Shaping a nanobody against an ABC transporter domain

The target is an ABC transporter domain-containing protein from Micromonosporaceae. The site combines helical surface with neighbouring loops, and mixes hydrophobic side chains with charged ones.

Target sequence: MTPLLHARGITVRYGSLAALDGVDLRIADGERHALIGPNGAGKTTLLDVLGGRTRSGGGRVWLAGRDVTRLGPAARARRGIGRIHQRPAVWSTLTATENVLVAALPHAVRPAGWRPGARRRAAEHTAAALLARVGLGKLGATPAGQLAHGQRRQLEIAVALAGRPRLLLLDEPAAGLSAAEVGRLAEFLRVLPRAVGVLLVEHRLDLVYALCDTVTVLRDGRTLATGTPAEIRASGPVRQAYAEGVA

Starting nanobody, 124 residues: QVQLVESGGSLVQPGGSLRLSCAASGRTSIIDVMGWFRQAPGKEREFVAAISWIGGLTNYADSAKGRFTLSRDNTKNTVYLQMNSLKPDDTAVYYCAAGLWYLGSTDERWFSYWGQGTQVTVSS

The two are predicted to dock like this:
């Protein structure tokens, strides 16, 4: 099976610190892949490398068989990488609809009975549908800066999906959410179409085990283990790494 | 959660017409797109046409343009595929599909719910 994402030997240094030291990762098309590990294991650094925000000092990244190692974030986004940050990244002065519309316009399909502006109208319909799906259907005209934290997360997800990603990079998307908001996020991720692969960084192992097909464990900038949720749950070395990190 | 039931498949002569229908039931409020795929013997399943729940945006495969028309009855949660000028190459099992996200994609992986299929045979 040809991987959608293949990262090989990814190395990142900050001075004398090796934040990542030869990390490998493979994600199949449509796969839900978790990245877990103790604090300081390199999880966010790896997501930054995969999204193109951080240039690795070593290793290579392929997306859909194409080497993207030297491409920046915009170029990787055009090739299907979507990113959800720990803090929601939305345009505060634009409405919820406007935020989604900006991402939807490049992908809009003209409606039957074409008219001038058909592409924009199609993007507007897509934006309305995505907002409704994430629970913001009644808040489309609301400036994003006026949304609550959990609502801005929902908006960021709609924006990412409007870009029709092949792979979503989710960096602790449940952080700062209430229990009810986490439940809605989990359900949303559960019903996400298999056209969209997911790389999920989370502390909450209950979410990881409920939502993901494969789990990779990082420790001290290196891959400790990769396997199914059941294999990782049963892994002595993984449990020991978490006990050492938590205790 | 969502069930899709196709009907209307049959044997027709080349140049003939046929109307397929697909009724959605269950939790239909979550559907954002409905459409049709088809699979000929020995071939990969391929996109035929889709229509959005909001706004009636349609997308047709090149092989369907000009010959097939997709329409929707909102009161019955049903979509119809009117197929005209049928050719032997149109012989296939036609599957109704529904998705939670209409983004204009023809990739079947954006469609989460599938019917059992209805056979269309165009005999020369």
């Amino acid at each position: 099976m040809t991987p959608l994402l293949h990262a090989r030997g990814i190395t990142v240094r900050y001075g004398s610190l090796a934040a990542l030291d030869g990390v490998d990762l493979r994600i199949a098309d449509g796969e839900r892949h978790a990245l877990i590990g103790p604090n300081g294991a390199g999880k966010t650094t790896l997501l930054d490398v995969l999204g193109g925000r951080t240039r690795s000092g070593g290793g290579r990244v392929w997306l859909a068989g194409r080497d993207v190692t030297r491409l920046g974030p915009a170029a990787r986004a055009r090739r299907g990488i979507g990113r959800i940050h720990q803090r929601p990244a939305v345009w505060s002065t634009l409405t919820a609809t406007e935020n989604v519309l900006v991402a939807a316009l490049p992908h809009a399909v003209r409606p039957a009975g074409w008219r001038p502006g058909a592409r924009r109208r199609a993007a507007e319909h897509t934006a309305a549908a995505l907002l409704a799906r994430v629970g913001l259907g009644k808040l489309g005209a609301t400036p994003a800066g006026q949304l609550a934290h959990g609502q801005r997360r929902q908006l960021e997800i709609a924006v990412a999906l409007a870009g029709r990603p092949r792979l979503l990079l989710l960096d602790e998307p449940a952080a700062g959410l209430s229990a009810a908001e986490v439940g809605r996020l989990a359900e949303f991720l559960r019903v996400l179409p298999r056209a969209v692969g997911v790389l999920l960084v989370e502390h909450r192992l209950d979410l990881v085990y409920a939502l993901c097909d494969t789990v990779t464990v990082l420790r001290d900038g290196r891959t400790l283990a990769t396997g199914t949720p059941a294999e990782i749950r049963a892994s002595g070395p993984v449990r020991q790494a978490y006990a050492e990190g938590v205790a | 959660q969502v069930q899709l039931v196709e009907s209307g498949g049959s044997l027709v002569q080349p140049g003939g017409s046929l109307r397929l229908s697909c009724a959605a039931s269950g939790r239909t409020s979550i559907i954002d797109v409905m459409g049709w795929f088809r699979q000929a013997p020995g071939k990969e399943r391929e996109f035929v046409a889709a229509i959005s729940w909001i706004g009636g945006l349609t997308n047709y495969a090149d092989s369907a343009k000009g010959r097939f028309t997709l329409s929707r009855d909102n009161t019955k949660n049903t979509v119809y595929l009117q197929m005209n000028s049928l050719k032997p190459d149109d012989t296939a099992v036609y599957y109704c599909a529904a998705g939670l996200w209409y983004l204009g994609s023809t990739d079947e992986r954006w469609f989460s719910y599938w019917g059992q299929g209805t056979q269309v045979t165009v005999s020369s």

Residues are numbered sequentially along each chain, without an antibody numbering scheme. All structures and effects on binding here come from computation, not experiment. Each variant is compared with the parent sequence, the best design so far, and mutations are always in the nanobody.

L100P changes a CDR3 leucine that rests on the target's Arg133 and Val191. Predicted binding is much stronger, and the variant becomes the parent sequence. Pro100 keeps Val191, adds Pro193 and forms a backbone hydrogen bond to Arg133. Proline restricts the backbone, which may hold the loop in a shape that suits this surface.

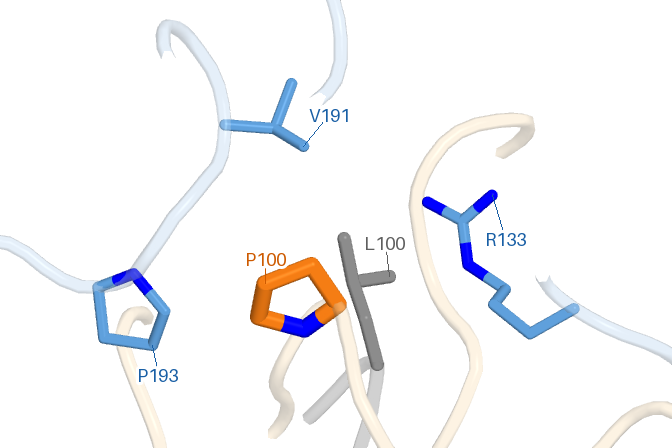
L100P, with the old side chain in gray, the new one in orange and the target's Arg133, Val191 and Pro193 in blue. Here and below, any dashes link polar atoms that lie close in one sampled model; some don't hold up in repeat predictions, and the text doesn't count them.

Y102E replaces a CDR3 tyrosine lying against the target's Ala129. The modelled interface deteriorates sharply. Glutamate touches Ala129 and His125, but Pro100 slips off the target's Val191. A charged group is probably a poor substitute for a ring on this helix face.

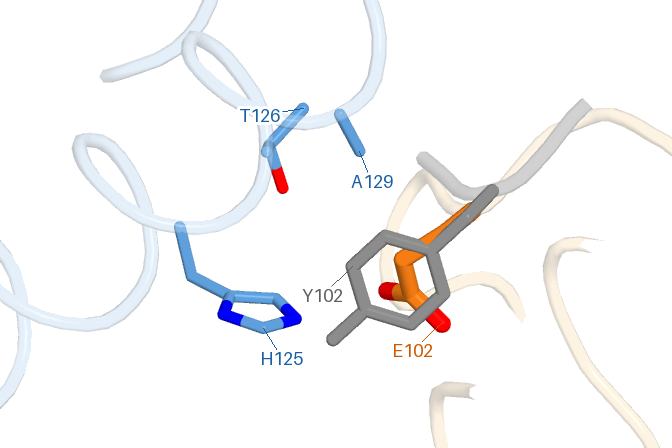
Y102E beside target residues His125, Thr126 and Ala129.

S105W enlarges a CDR3 serine that touches the target's Arg164. The result is a large predicted loss. Tryptophan contacts the target's Val109 instead, and several nanobody contacts elsewhere rearrange, suggesting that its bulk shifts the whole fit.

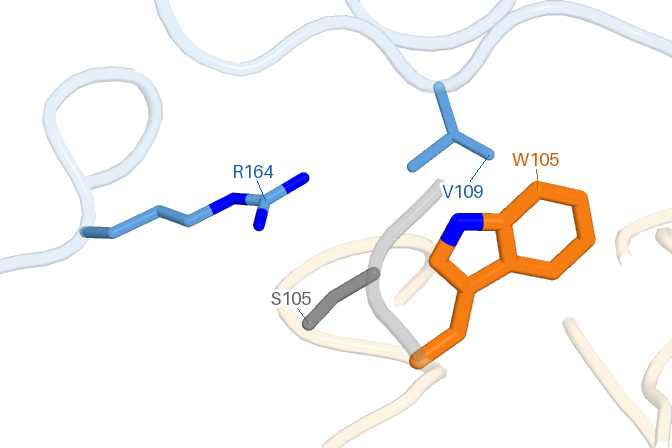
S105W with the target's Val109 and Arg164.

D32E+S105N alters that serine together with CDR1's Asp32, which sits against the target's Arg133. Predicted affinity decreases greatly. Asn105 stays on Arg164, Glu32 moves to Ala129, and the salt bridge from the nanobody's Arg27 to the target's Glu187 disappears. Either mutation could be responsible.

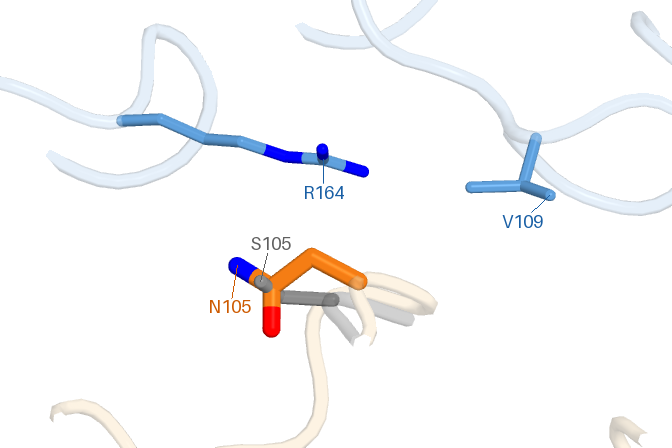
S105N near target residues Val109 and Arg164.

L103F swaps a CDR3 leucine that contacts the target's Leu130 and Leu161 and makes backbone hydrogen bonds to Thr126 and Arg164. Predicted binding is much weaker. Phenylalanine retains Leu130 and the bond to Arg164 but loses Leu161 and the bond to Thr126. The ring may be too large to seat well here.

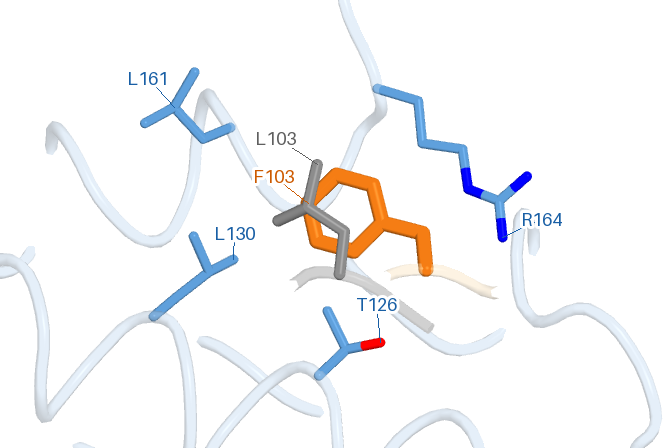
L103F among the target's Thr126, Leu130, Leu161 and Arg164.

L57T+L103I changes the same leucine along with CDR2's Leu57, which lies on the target's His125. The modelled interface improves, and both mutations carry forward. Thr57 stays on His125. Ile103 keeps both backbone bonds and presses against Leu130 and Arg164, while the nanobody's Trp101 now reaches Ile157. Isoleucine plausibly fits by matching leucine's size, though the gain cannot be assigned to either mutation alone.

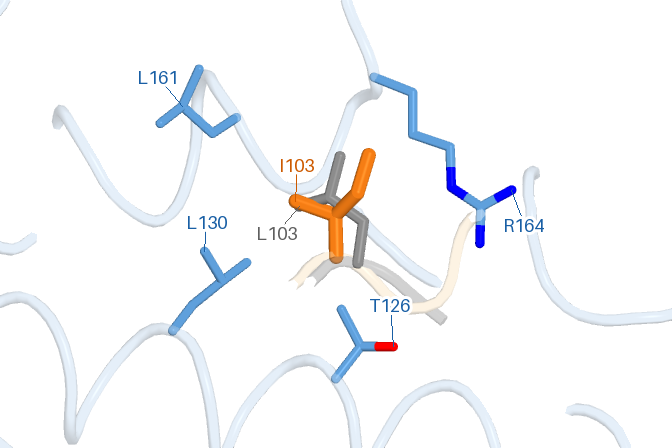
L103I among target residues Thr126, Leu130, Leu161 and Arg164.

D32R+W110F reverses the charge next to the target's Arg133 and shrinks a CDR3 tryptophan spanning the target's Leu161, Arg164, Pro165, Pro193, Ala195 and Val196. Predicted binding is greatly reduced, and no reliable docked arrangement emerges. Charge repulsion and lost hydrophobic coverage are both possible causes.

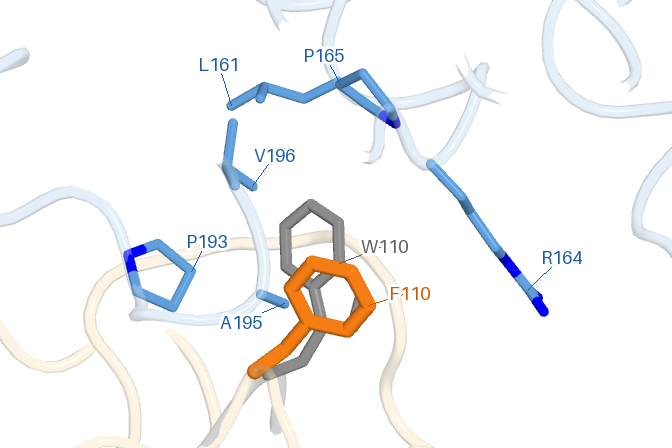
W110F overlaid on the parent's pose, with the target's Leu161, Arg164, Pro165, Pro193, Ala195 and Val196.

R27W+W101I removes the CDR1 salt bridge to the target's Glu187 and trims a CDR3 tryptophan touching the target's Leu130, Arg133, Val134, Ile157, Leu161 and Phe188. Predicted binding is essentially unchanged, so the parent sequence stays. Trp27 settles on Val191, and Ile101 on Phe188 and Pro193. These contacts may compensate for those lost.

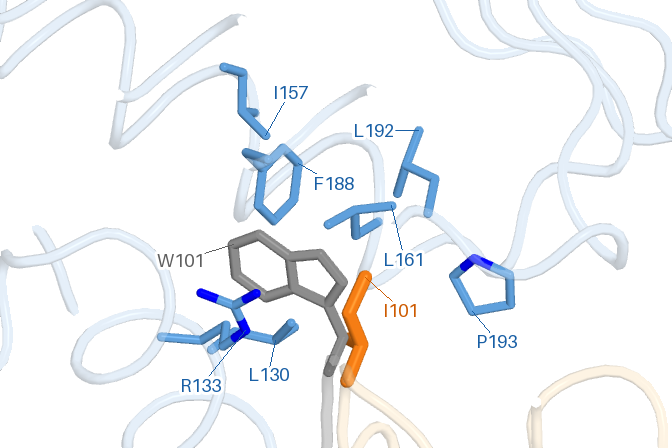
W101I with target residues including Leu130, Arg133, Leu161, Phe188 and Pro193.

W101I alone tests the same tryptophan and its broad hydrophobic footprint. Predicted affinity holds about level, and the mutation is not kept. Isoleucine touches the target's Leu161, Phe188 and Pro193. A smaller hydrophobic group apparently suffices, so a long list of contacts need not make a residue irreplaceable.

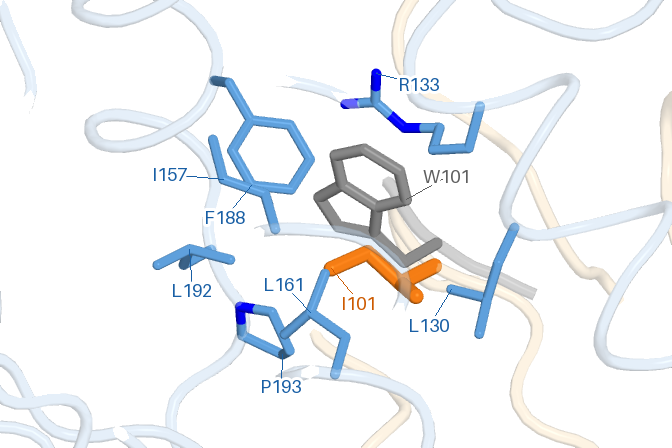
W101I as a single mutation, near the target's Leu130, Ile157, Leu161, Phe188 and Pro193.

R109F replaces a CDR3 arginine that forms a salt bridge with the target's Asp29, lies near Arg166, and meets Ala195 through packing and a backbone hydrogen bond. A large predicted loss follows, with no dependable placement of the nanobody. Phenylalanine cannot pair with Asp29, and that pairing likely outweighs any repulsion from Arg166.

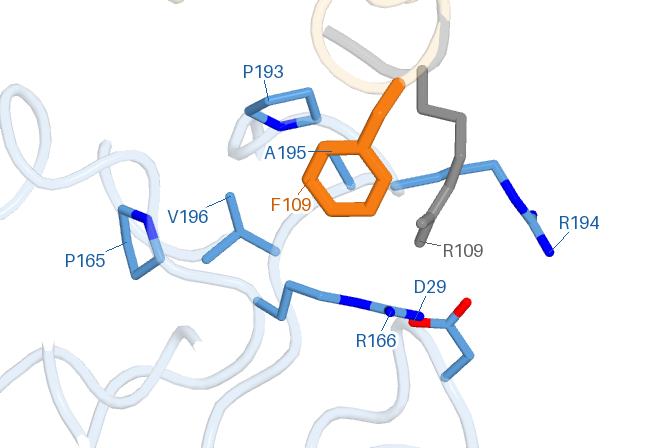
R109F superimposed on the parent's pose, near the target's Asp29, Arg166 and Ala195.

P100R+G104S changes the proline on the target's Arg133 and Val191, plus a CDR3 glycine whose backbone bonds to the target's Arg164. The modelled interface deteriorates severely, leaving the pose uncertain. Both original residues have unusual backbone preferences, so either replacement might distort the loop.

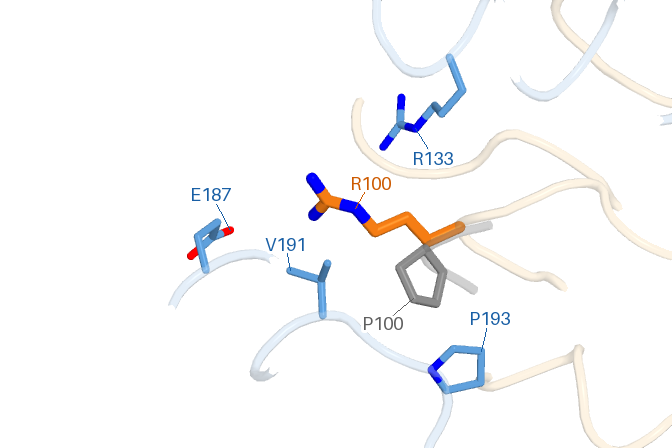
P100R with target residues Arg133, Glu187, Val191 and Pro193.

D32I puts a hydrophobic side chain in place of the aspartate against the target's Arg133. Predicted binding is weaker. Isoleucine still touches Arg133, but the nanobody's Trp101 loses the target's Ile157, and Trp110 loses Leu161. Its branched bulk may nudge the neighbouring loops out of position.

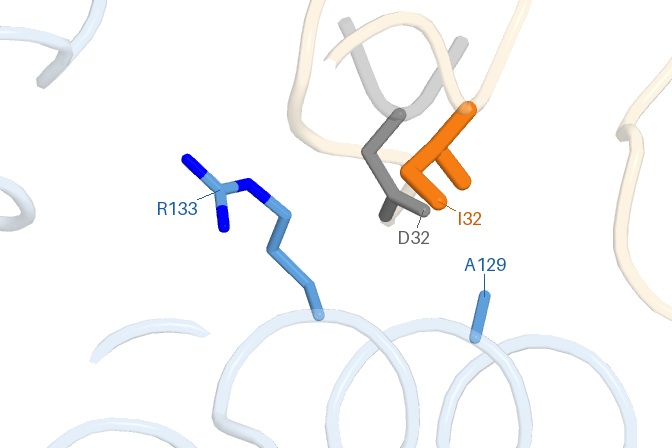
D32I beside the target's Ala129 and Arg133.

G104Y+S105D+R109F alters both small residues that contact the target's Arg164, as well as the arginine paired with Asp29. Predicted affinity decreases steeply, and the model finds no convincing complex. R109F does similar damage alone, so this says little about the other two mutations.

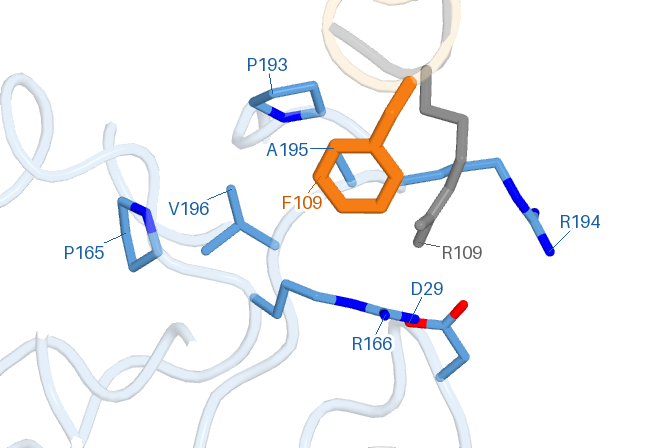
R109F from the triple variant, placed on the parent's pose near the target's Asp29, Arg166 and Ala195.

S105R lengthens the serine touching the target's Arg164 and gives it a positive charge. Predicted binding is far weaker, with no trustworthy pose to inspect. Like charges may repel, although the loss with tryptophan suggests that size matters too.

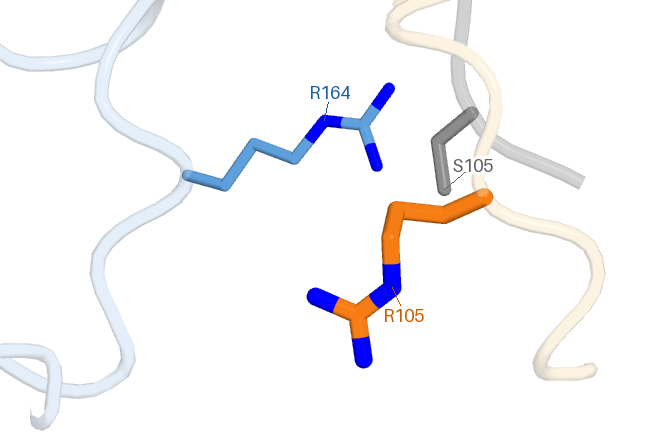
S105R next to target residue Arg164.

Y102D+R109H replaces the tyrosine on the target's Ala129 and the arginine paired with Asp29. The predicted loss is large, and the nanobody's placement is unresolved. The variant combines an acid at 102 with a shorter, mostly neutral residue at 109, echoing earlier losses at both positions without separating their effects.

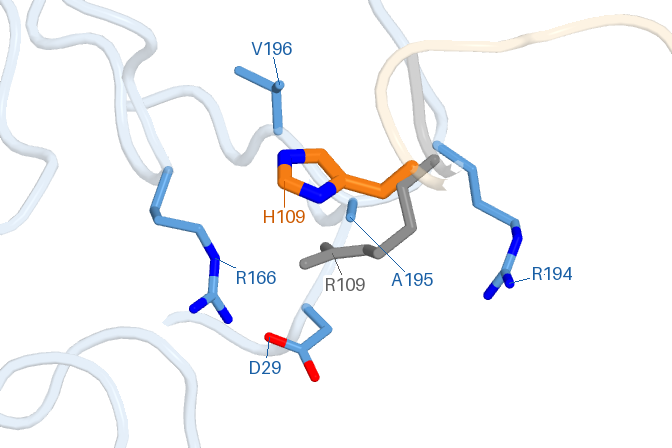
R109H mapped onto the parent's pose, with the target's Asp29, Arg166 and Ala195.

I54R changes a CDR2 isoleucine resting on the target's Ala132 and Arg133. Predicted binding barely moves, and the parent sequence is retained. Arginine keeps both contacts despite the nearby positive charge, perhaps because its long aliphatic stem can stand in for isoleucine.

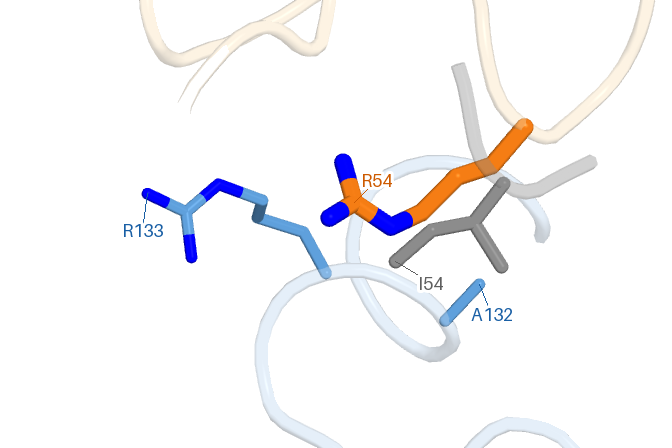
I54R against target residues Ala132 and Arg133.

D32A+T57Y+W101I changes the aspartate on the target's Arg133, the threonine on His125 and the tryptophan reaching Leu130, Leu161 and Phe188. Predicted binding is improved, and all three mutations are kept. Ala32 makes no consistent contact, Tyr57 lies on His125, and Ile101 meets Arg133, Phe188 and Pro193. The nanobody's Tyr102 also gains the target's Thr126. Since W101I alone is neutral, the gain may come from the ring at 57, the smaller residue at 32, or the combination.

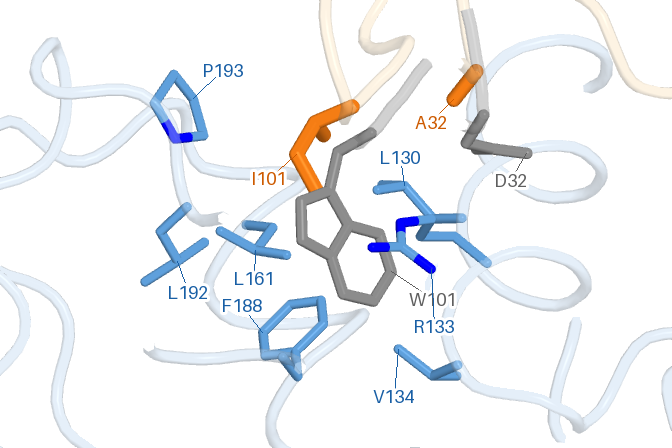
W101I and D32A, with target residues including Arg133, Leu161, Phe188 and Pro193.

This variant is the best overall. It differs from the start by D32A+L57Y+L100P+W101I+L103I, with a confidently modelled interface and much stronger predicted binding.

Final sequence: QVQLVESGGSLVQPGGSLRLSCAASGRTSIIAVMGWFRQAPGKEREFVAAISWIGGYTNYADSAKGRFTLSRDNTKNTVYLQMNSLKPDDTAVYYCAAGPIYIGSTDERWFSYWGQGTQVTVSS

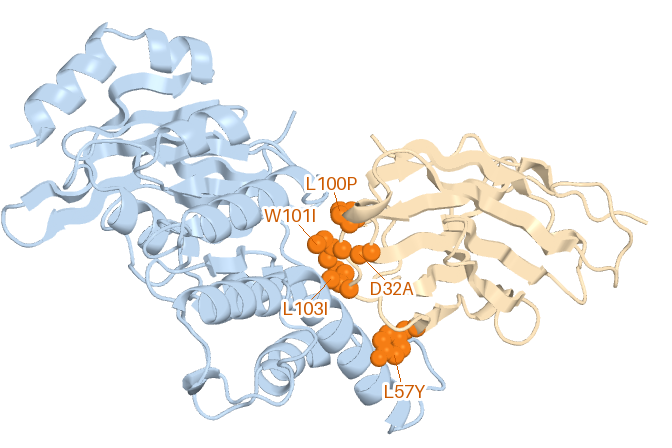
The final complex, with the target in pale blue, the nanobody in pale orange and side chains that differ from the start as orange spheres.

Against this target, the predictions favor an interface carried mainly by CDR3. Nanobody position 100 suits proline, against the target's Arg133, Val191 and Pro193. Position 101 accepts tryptophan or isoleucine at Phe188, 102 prefers tyrosine over Ala129, and 103 suits a leucine-sized aliphatic residue at Leu130. Serine at 105 fits beside Arg164, and arginine at 109 supplies the charge for Asp29. Gly104 and the broadly packed Trp110 are sensible to keep, though neither is tested alone. Outside CDR3, position 54 tolerates isoleucine or arginine, while tyrosine at 57 and alanine at 32 are supported only in combination.

The predictions argue against an acid at 102, phenylalanine at 103, bulky residues at 105, isoleucine at 32, and giving up the arginine at 109.